Client: The target is a Bacillota diguanylate cyclase and metal dependent phosphohydrolase: MLLVNLYNVAKCVLAHHEKYDGTGHPLGLKGKEIPVIARIINVADSYDVMTHDRVYKKAIKKDDAIRELKRCSGSQFDPDIVEHFIKHIK

The starting minibinder is: MANYSDKEWVRIAIQLARNSRMAIRIGERMLREEKAKKHPDREFIRELERELRQLKEILRVYDENGPSPEIAKKMLEMLANI

In silico complex, binder last:
């Protein structure tokens, strides 16, 4: 187990910056190098951001948020996590 | 660590707890599905079980203390050690 990965996963989850295809930061982790929990939190946080009102930004509808998760499946998000997440929120 | 206001730290703690609860529910479903396979990936199961235990401990800290800058920072430290 690589403690560096877990440490950076925690920071990346809060900053929303690691991507499944490895184009994120701070570490550029990709694929299964990203701990499973971090991959789940990445999807959940993105959905939360899209579907809740914020100062100066309106929530989008659930169906539109699901379409966005699917669009980013395989790039920003782990495809298996997206599938499980969509089942969870229905 | 970033230099956030107290209000921003409180929001971080709330968001982290919300997302952690959802991650636990999804993670436990994934565990059940993997364990039901003909040839389960045992390393995946062990790793996910360990991660879930640690995330549940993080949520216990949040549930016992509520959101605050101190709790947000503690949750981040615990998450970094998963």
């Amino acid at each position: 187990m690589l403690l560096v990965n877990l440490y950076n996963v925690a920071k990346c989850v809060l900053a929303h910056h690691e991507k499944y295809d490895g184009t994120g930061h701070p570490l550029g982790l990709k694929g299964k190098e990203i701990p499973v929990i971090a991959r789940i939190i990445n999807v959940a946080d993105s959905y939360d951001v899209m579907t809740h009102d914020r100062v100066y930004k309106k929530a989008i509808k659930k169906d539109d948020a699901i379409r966005e998760l699917k669009r980013c499946s395989g790039s920003q998000f782990d495809p298996d996590i997206v599938e499980h997440f969509i089942k969870h929120i229905k | 660590m970033a230099n956030y206001s107290d209000k921003e730290w409180v929001r971080i703690a709330i968001q982290l707890a919300r997302n952690s609860r959802m991650a636990i529910r999804i993670g436990e479903r994934m565990l059940r599905e993997e364990k039901a396979k003909k040839h389960p990936d045992r390393e995946f199961i062990r790793e996910l079980e360990r991660e879930l235990r640690q995330l549940k401990e993080i949520l216990r800290v949040y549930d016992e203390n509520g959101p605050s800058p101190e709790i947000a920072k503690k949750m981040l430290e615990m998450l970094a050690n998963i």

Consultant: All structures and binding outcomes here are computed predictions, not measurements.

Client: The first trial makes binder mutations A2→P and Q15→H. A2, in a loop, has no steady contact; Q15, on helix 1, grazes target D45 and D48. Is predicted binding stronger or weaker?

Consultant: Stronger, so this becomes the template, the design that further mutations build on. The pose shifts: P2 meets target Y7, while H15 lies against V13 and hydrogen-bonds to D45 and D48. Histidine plausibly suits those acids as a donor, though either mutation could be responsible.

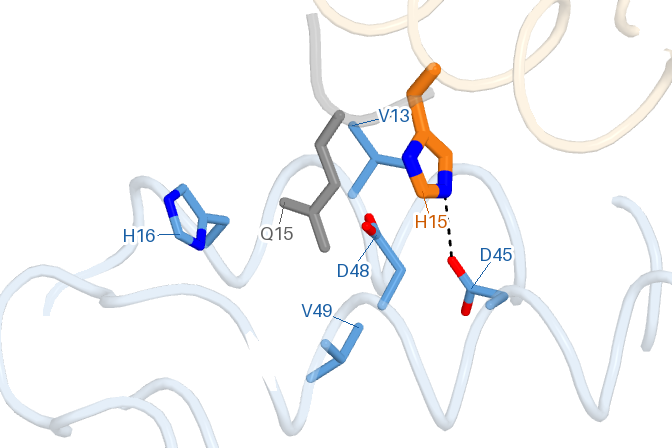
Q15→H near target V13, D45 and D48, with the old side chain gray, the new one orange and target residues blue. These views use one predicted model apiece and draw its polar contacts as dashes; the text counts only contacts that most of the models share.

Client: Suppose the template acquires I12→E and N19→I. On helix 1, I12 touches target V13 and L14, and N19 brushes A44 and D45. Which way would binding move?

Consultant: Upward, the prediction says, and both are kept. In a shifted pose, E12 has no steady partner, while I19 settles against target A44, D45 and D48. Better packing there may explain the gain.

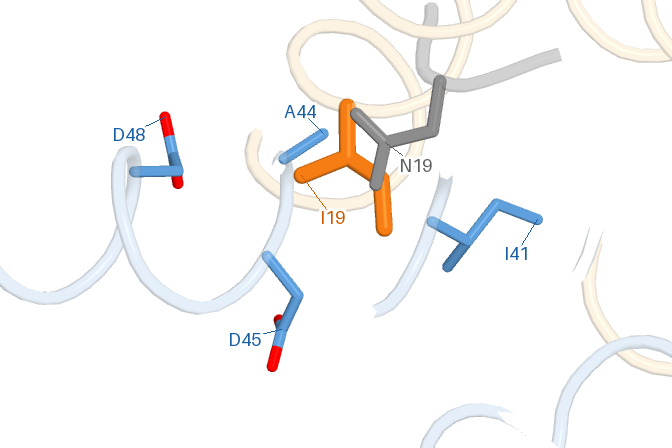
N19→I beside target A44, D45 and D48.

Client: Do I26→V and L48→H hurt or help? I26, on helix 1, contacts target I40, H84, F85 and H88; L48, on helix 2, contacts target V36.

Consultant: They help predicted binding and join the template. Both keep their partners, and binder M22 gains target Y47, but the contacts offer no clear explanation.

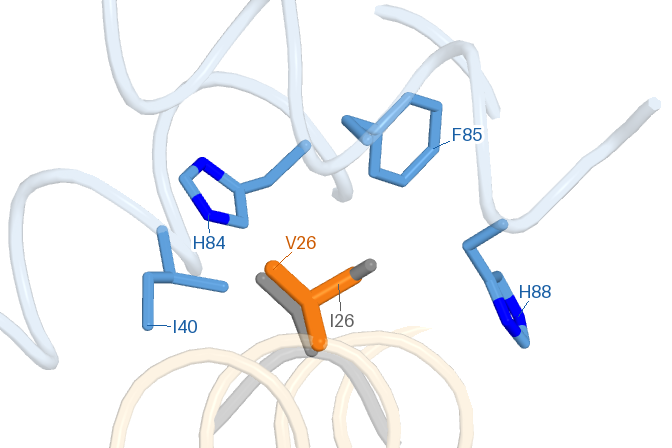
I26→V among target I40, H84, F85 and H88.

Client: Is binding stronger or weaker with I19→H and R29→K? I19 rests on target A44, D45 and D48, and R29, further along helix 1, on H84.

Consultant: Far weaker in the prediction, with no reliable pose, so the template stands. Histidine may fit poorly where isoleucine packs, but the lysine could also contribute.

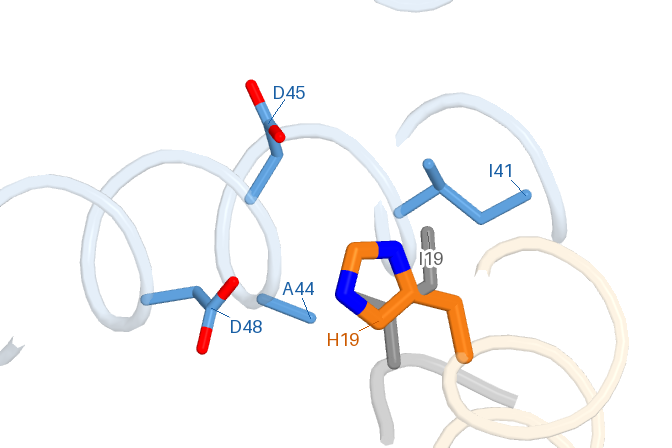
I19→H near target I41, A44, D45 and D48.

Client: Where would E12→P and R18→Q send binding? E12 lacks a steady contact; R18, on helix 1, forms a salt bridge with target D48 and a hydrogen bond with H52.

Consultant: Sharply downward, as modelled, and no trustworthy pose emerges. Glutamine lacks the charge for that bridge, and proline can disturb a helix, so either might be responsible.

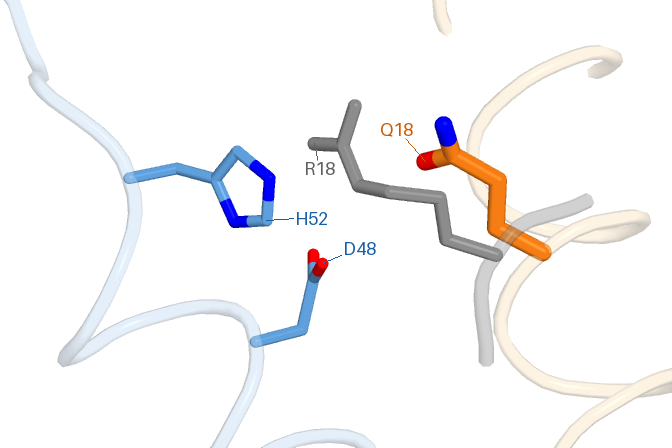
R18→Q beside target D48 and H52.

Client: Say whether P2→S with R18→H hurts or helps. P2 leans on target Y7, and R18 holds D48 and H52.

Consultant: It hurts predicted binding badly. S2 lets go of target Y7, while H18 hydrogen-bonds to D48 but loses the salt bridge and H52. Histidine, shorter and mostly neutral, is probably a poor substitute for arginine.

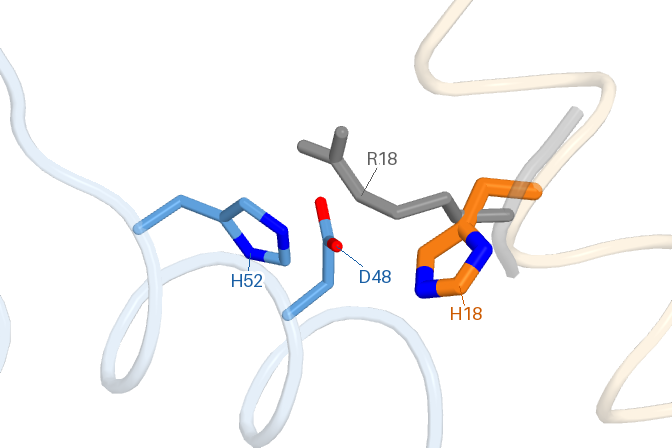
R18→H beside target D48 and H52.

Client: Stronger or weaker with R11→L and E12→P? On helix 1, R11 only skims target V55, and E12 has no regular partner.

Consultant: Weaker, by prediction. Neither new residue makes a lasting contact, so the interface explains little. Proline may unsettle this turn of the helix.

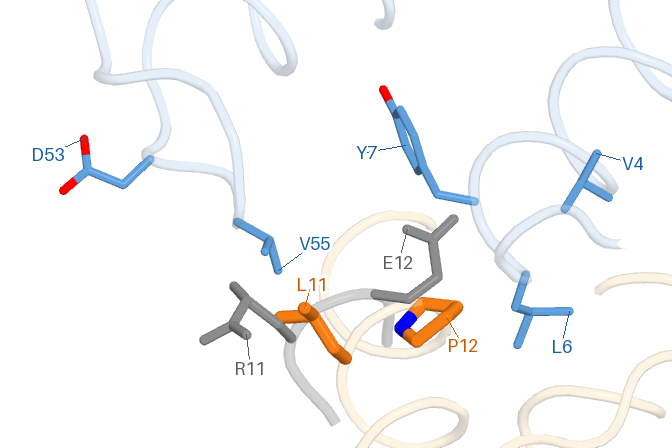
R11→L and E12→P near target Y7, D53 and V55.

Client: If the template takes R25→P and R29→Q, which way does binding go? These helix 1 arginines lie against target H88 and H84, respectively.

Consultant: Probably nowhere; the prediction stays about level, and the template is unchanged. P25 still meets target H88, while Q29 just grazes H84. Neither arginine appears essential.

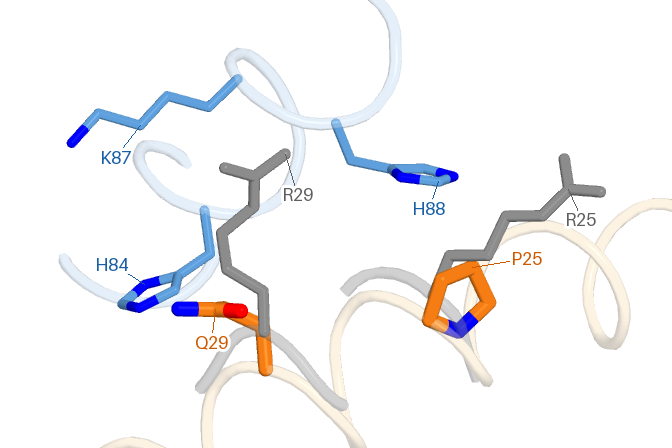
R25→P and R29→Q near target H84, K87 and H88.

Client: Do M1→W and A23→W hurt or help? The binder's M1, in a loop, touches target Y7; A23, on helix 1, scarcely reaches target I40 and I41.

Consultant: They are predicted to hurt greatly, leaving no dependable pose. Tryptophan may be too bulky for alanine's place, although its effect there is not isolated.

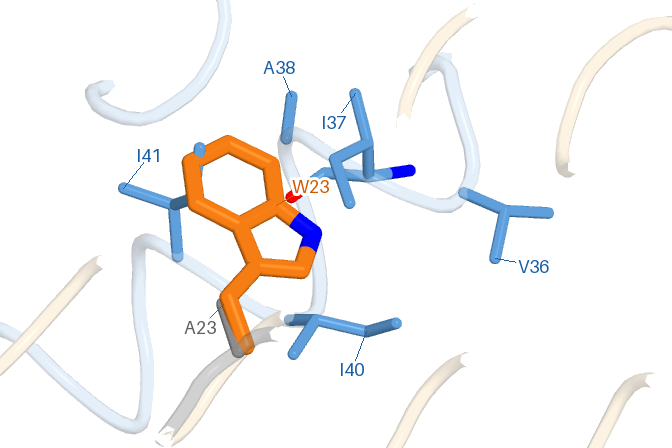
A23→W, laid onto the template's pose, near target I37, I40 and I41.

Client: Is an R25→A, E51→H variant stronger or weaker? R25 contacts target H88; E51, on helix 2, rests on target I37 and hydrogen-bonds to its backbone.

Consultant: Stronger, as computed, and it becomes the template. A25 and H51 keep those partners, though the hydrogen bond goes. Alanine favors helices, and removing a charge beside nonpolar I37 might also help.

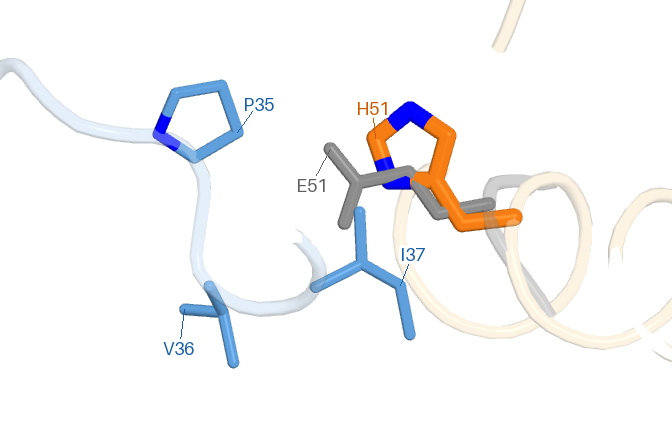
E51→H beside target P35, V36 and I37.

Client: Where would binding move with V26→A and E33→D? V26 sits against target I40, F85 and H88; E33, on helix 1, both packs against and hydrogen-bonds to target H84.

Consultant: Steeply downward, in the prediction. A26 retains only F85, and D33 keeps the hydrogen bond without the packing. Both side chains may be too short.

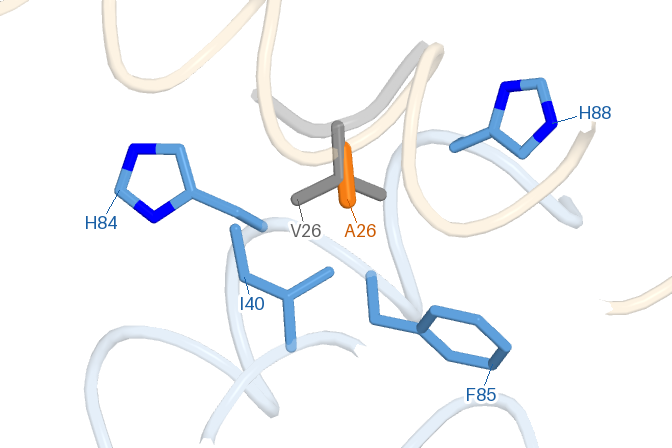
V26→A among target I40, H84, F85 and H88.

Client: Would R18→Y and I82→W hurt or help? R18 engages target D48 and H52, while the binder's terminal I82 brushes target I37.

Consultant: They hurt modelled binding severely. W82 remains marginal. Y18 touches target Y47, D48 and H52 without the salt bridge or hydrogen bond, suggesting that packing cannot replace them.

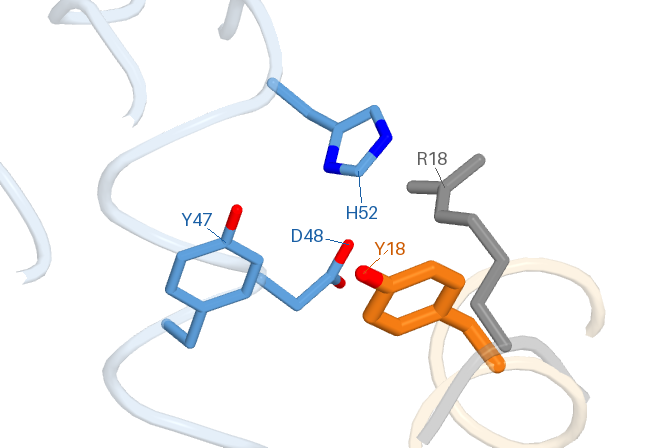
R18→Y beside target Y47, D48 and H52.

Client: Stronger or weaker for M22→Q with L55→F? M22, on helix 1, nestles against target A44, Y47 and F85; L55, on helix 2, meets target I37.

Consultant: Predicted binding is much weaker. The pose shifts, with Q22 on target F85 and H88, and F55 on L14, I37 and I41. Polar glutamine probably suits methionine's hydrophobic site poorly, though the larger phenylalanine could also displace the binder.

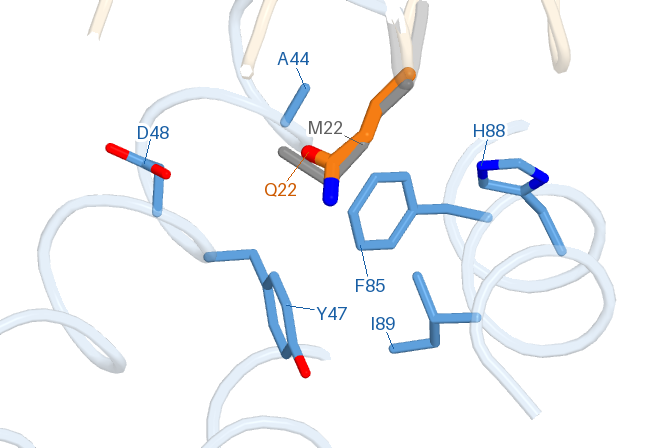
M22→Q among target A44, Y47, F85 and H88.

Client: Imagine H15→F with E33→D. H15 hydrogen-bonds to target D45 and D48, and E33 to H84. Which direction does binding take?

Consultant: Far downward, by prediction. F15 touches D48 but cannot donate hydrogen bonds, a likely cost. D33 again keeps its bond and loses its packing, so it may share the blame.

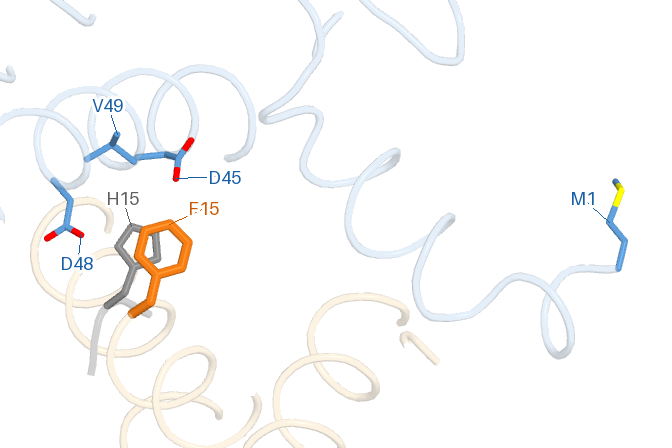
H15→F near target D45, D48 and V49.

Client: Do E12→I and L52→Y hurt or help? In this template E12 touches the target's M1, and L52, on helix 2, skims target I37.

Consultant: They hurt computed binding. I12 meets target L3, Y52 grazes I40, and the pose moves. Binder M30 loses target I40 and binder F44 loses target V36, which may account for the decline.

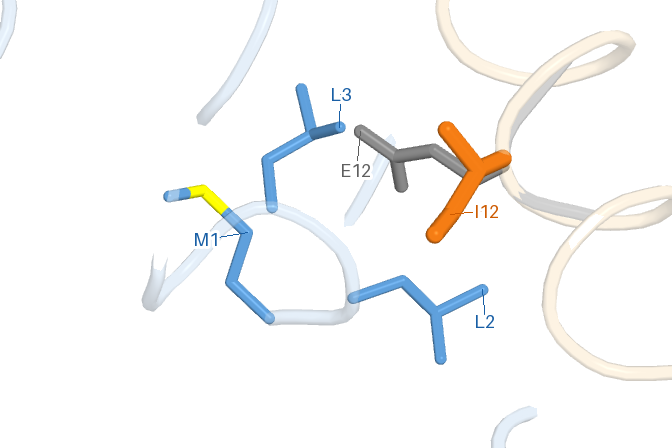
E12→I near target M1, L2 and L3.

Client: Is binding stronger or weaker after R18→H and E33→G? R18 pairs with target D48 and H52, and E33 with H84.

Consultant: Weaker, as modelled. In a shifted pose, H18 touches both partners and hydrogen-bonds to D48, while G33 loses H84. The missing salt bridge is again a plausible cause, and glycine may loosen the helix.

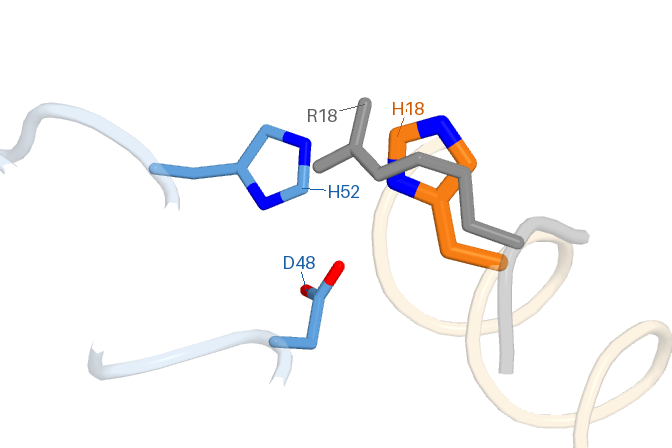
R18→H next to target D48 and H52.

Client: Which way would M30→S and H51→Y move binding? M30, on helix 1, contacts target V36, I40, I81 and H84; H51 contacts target I37.

Consultant: Strongly downward, in the prediction. The pose changes, and although Y51 reaches target V36 and I37, S30 only brushes H84. Small, polar serine probably leaves that hydrophobic patch uncovered.

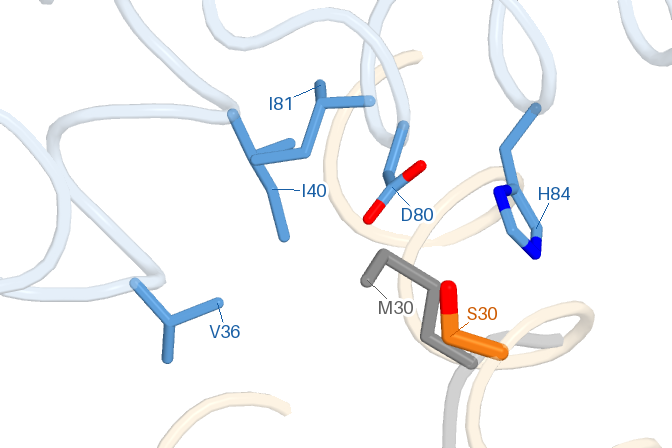
M30→S among target V36, I40, I81 and H84.

Client: Which design comes out best overall?

Consultant: The template carrying A2→P, I12→E, Q15→H, N19→I, R25→A, I26→V, L48→H and E51→H. It is predicted to bind far better than the start, with a confidently modelled interface: MPNYSDKEWVREAIHLARISRMAIAVGERMLREEKAKKHPDREFIREHERHLRQLKEILRVYDENGPSPEIAKKMLEMLANI

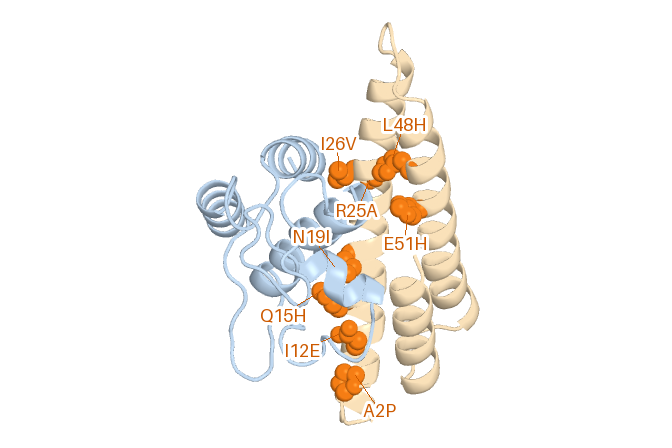
The final complex, with the target pale blue, the binder pale orange and side chains that differ from the start as orange spheres.

Client: What does this target want from a binder?

Consultant: The predictions favor an interface carried mainly by helix 1, although paired mutations make each position's role an inference. Facing the target's acidic D45 and D48, they favor a hydrogen-bond donor, H15, and a long, positive side chain, R18, which also reaches target H52.

Along the same helix they favor hydrophobic side chains: I19 against target A44, M22 against Y47 and F85, V26 against I40 and F85, and M30 against V36, I40 and I81. Binder E33 has the reach to pack and bond with target H84, while alanine suffices at position 25. From helix 2, binder F44, H48, H51 and L55 cover target V36 and I37.

The predictions argue against replacing binder R18, removing the donor at 15, putting polar residues at 19, 22 or 30, and shortening V26 or E33. Bulk at 23 and proline at 12 also look best avoided.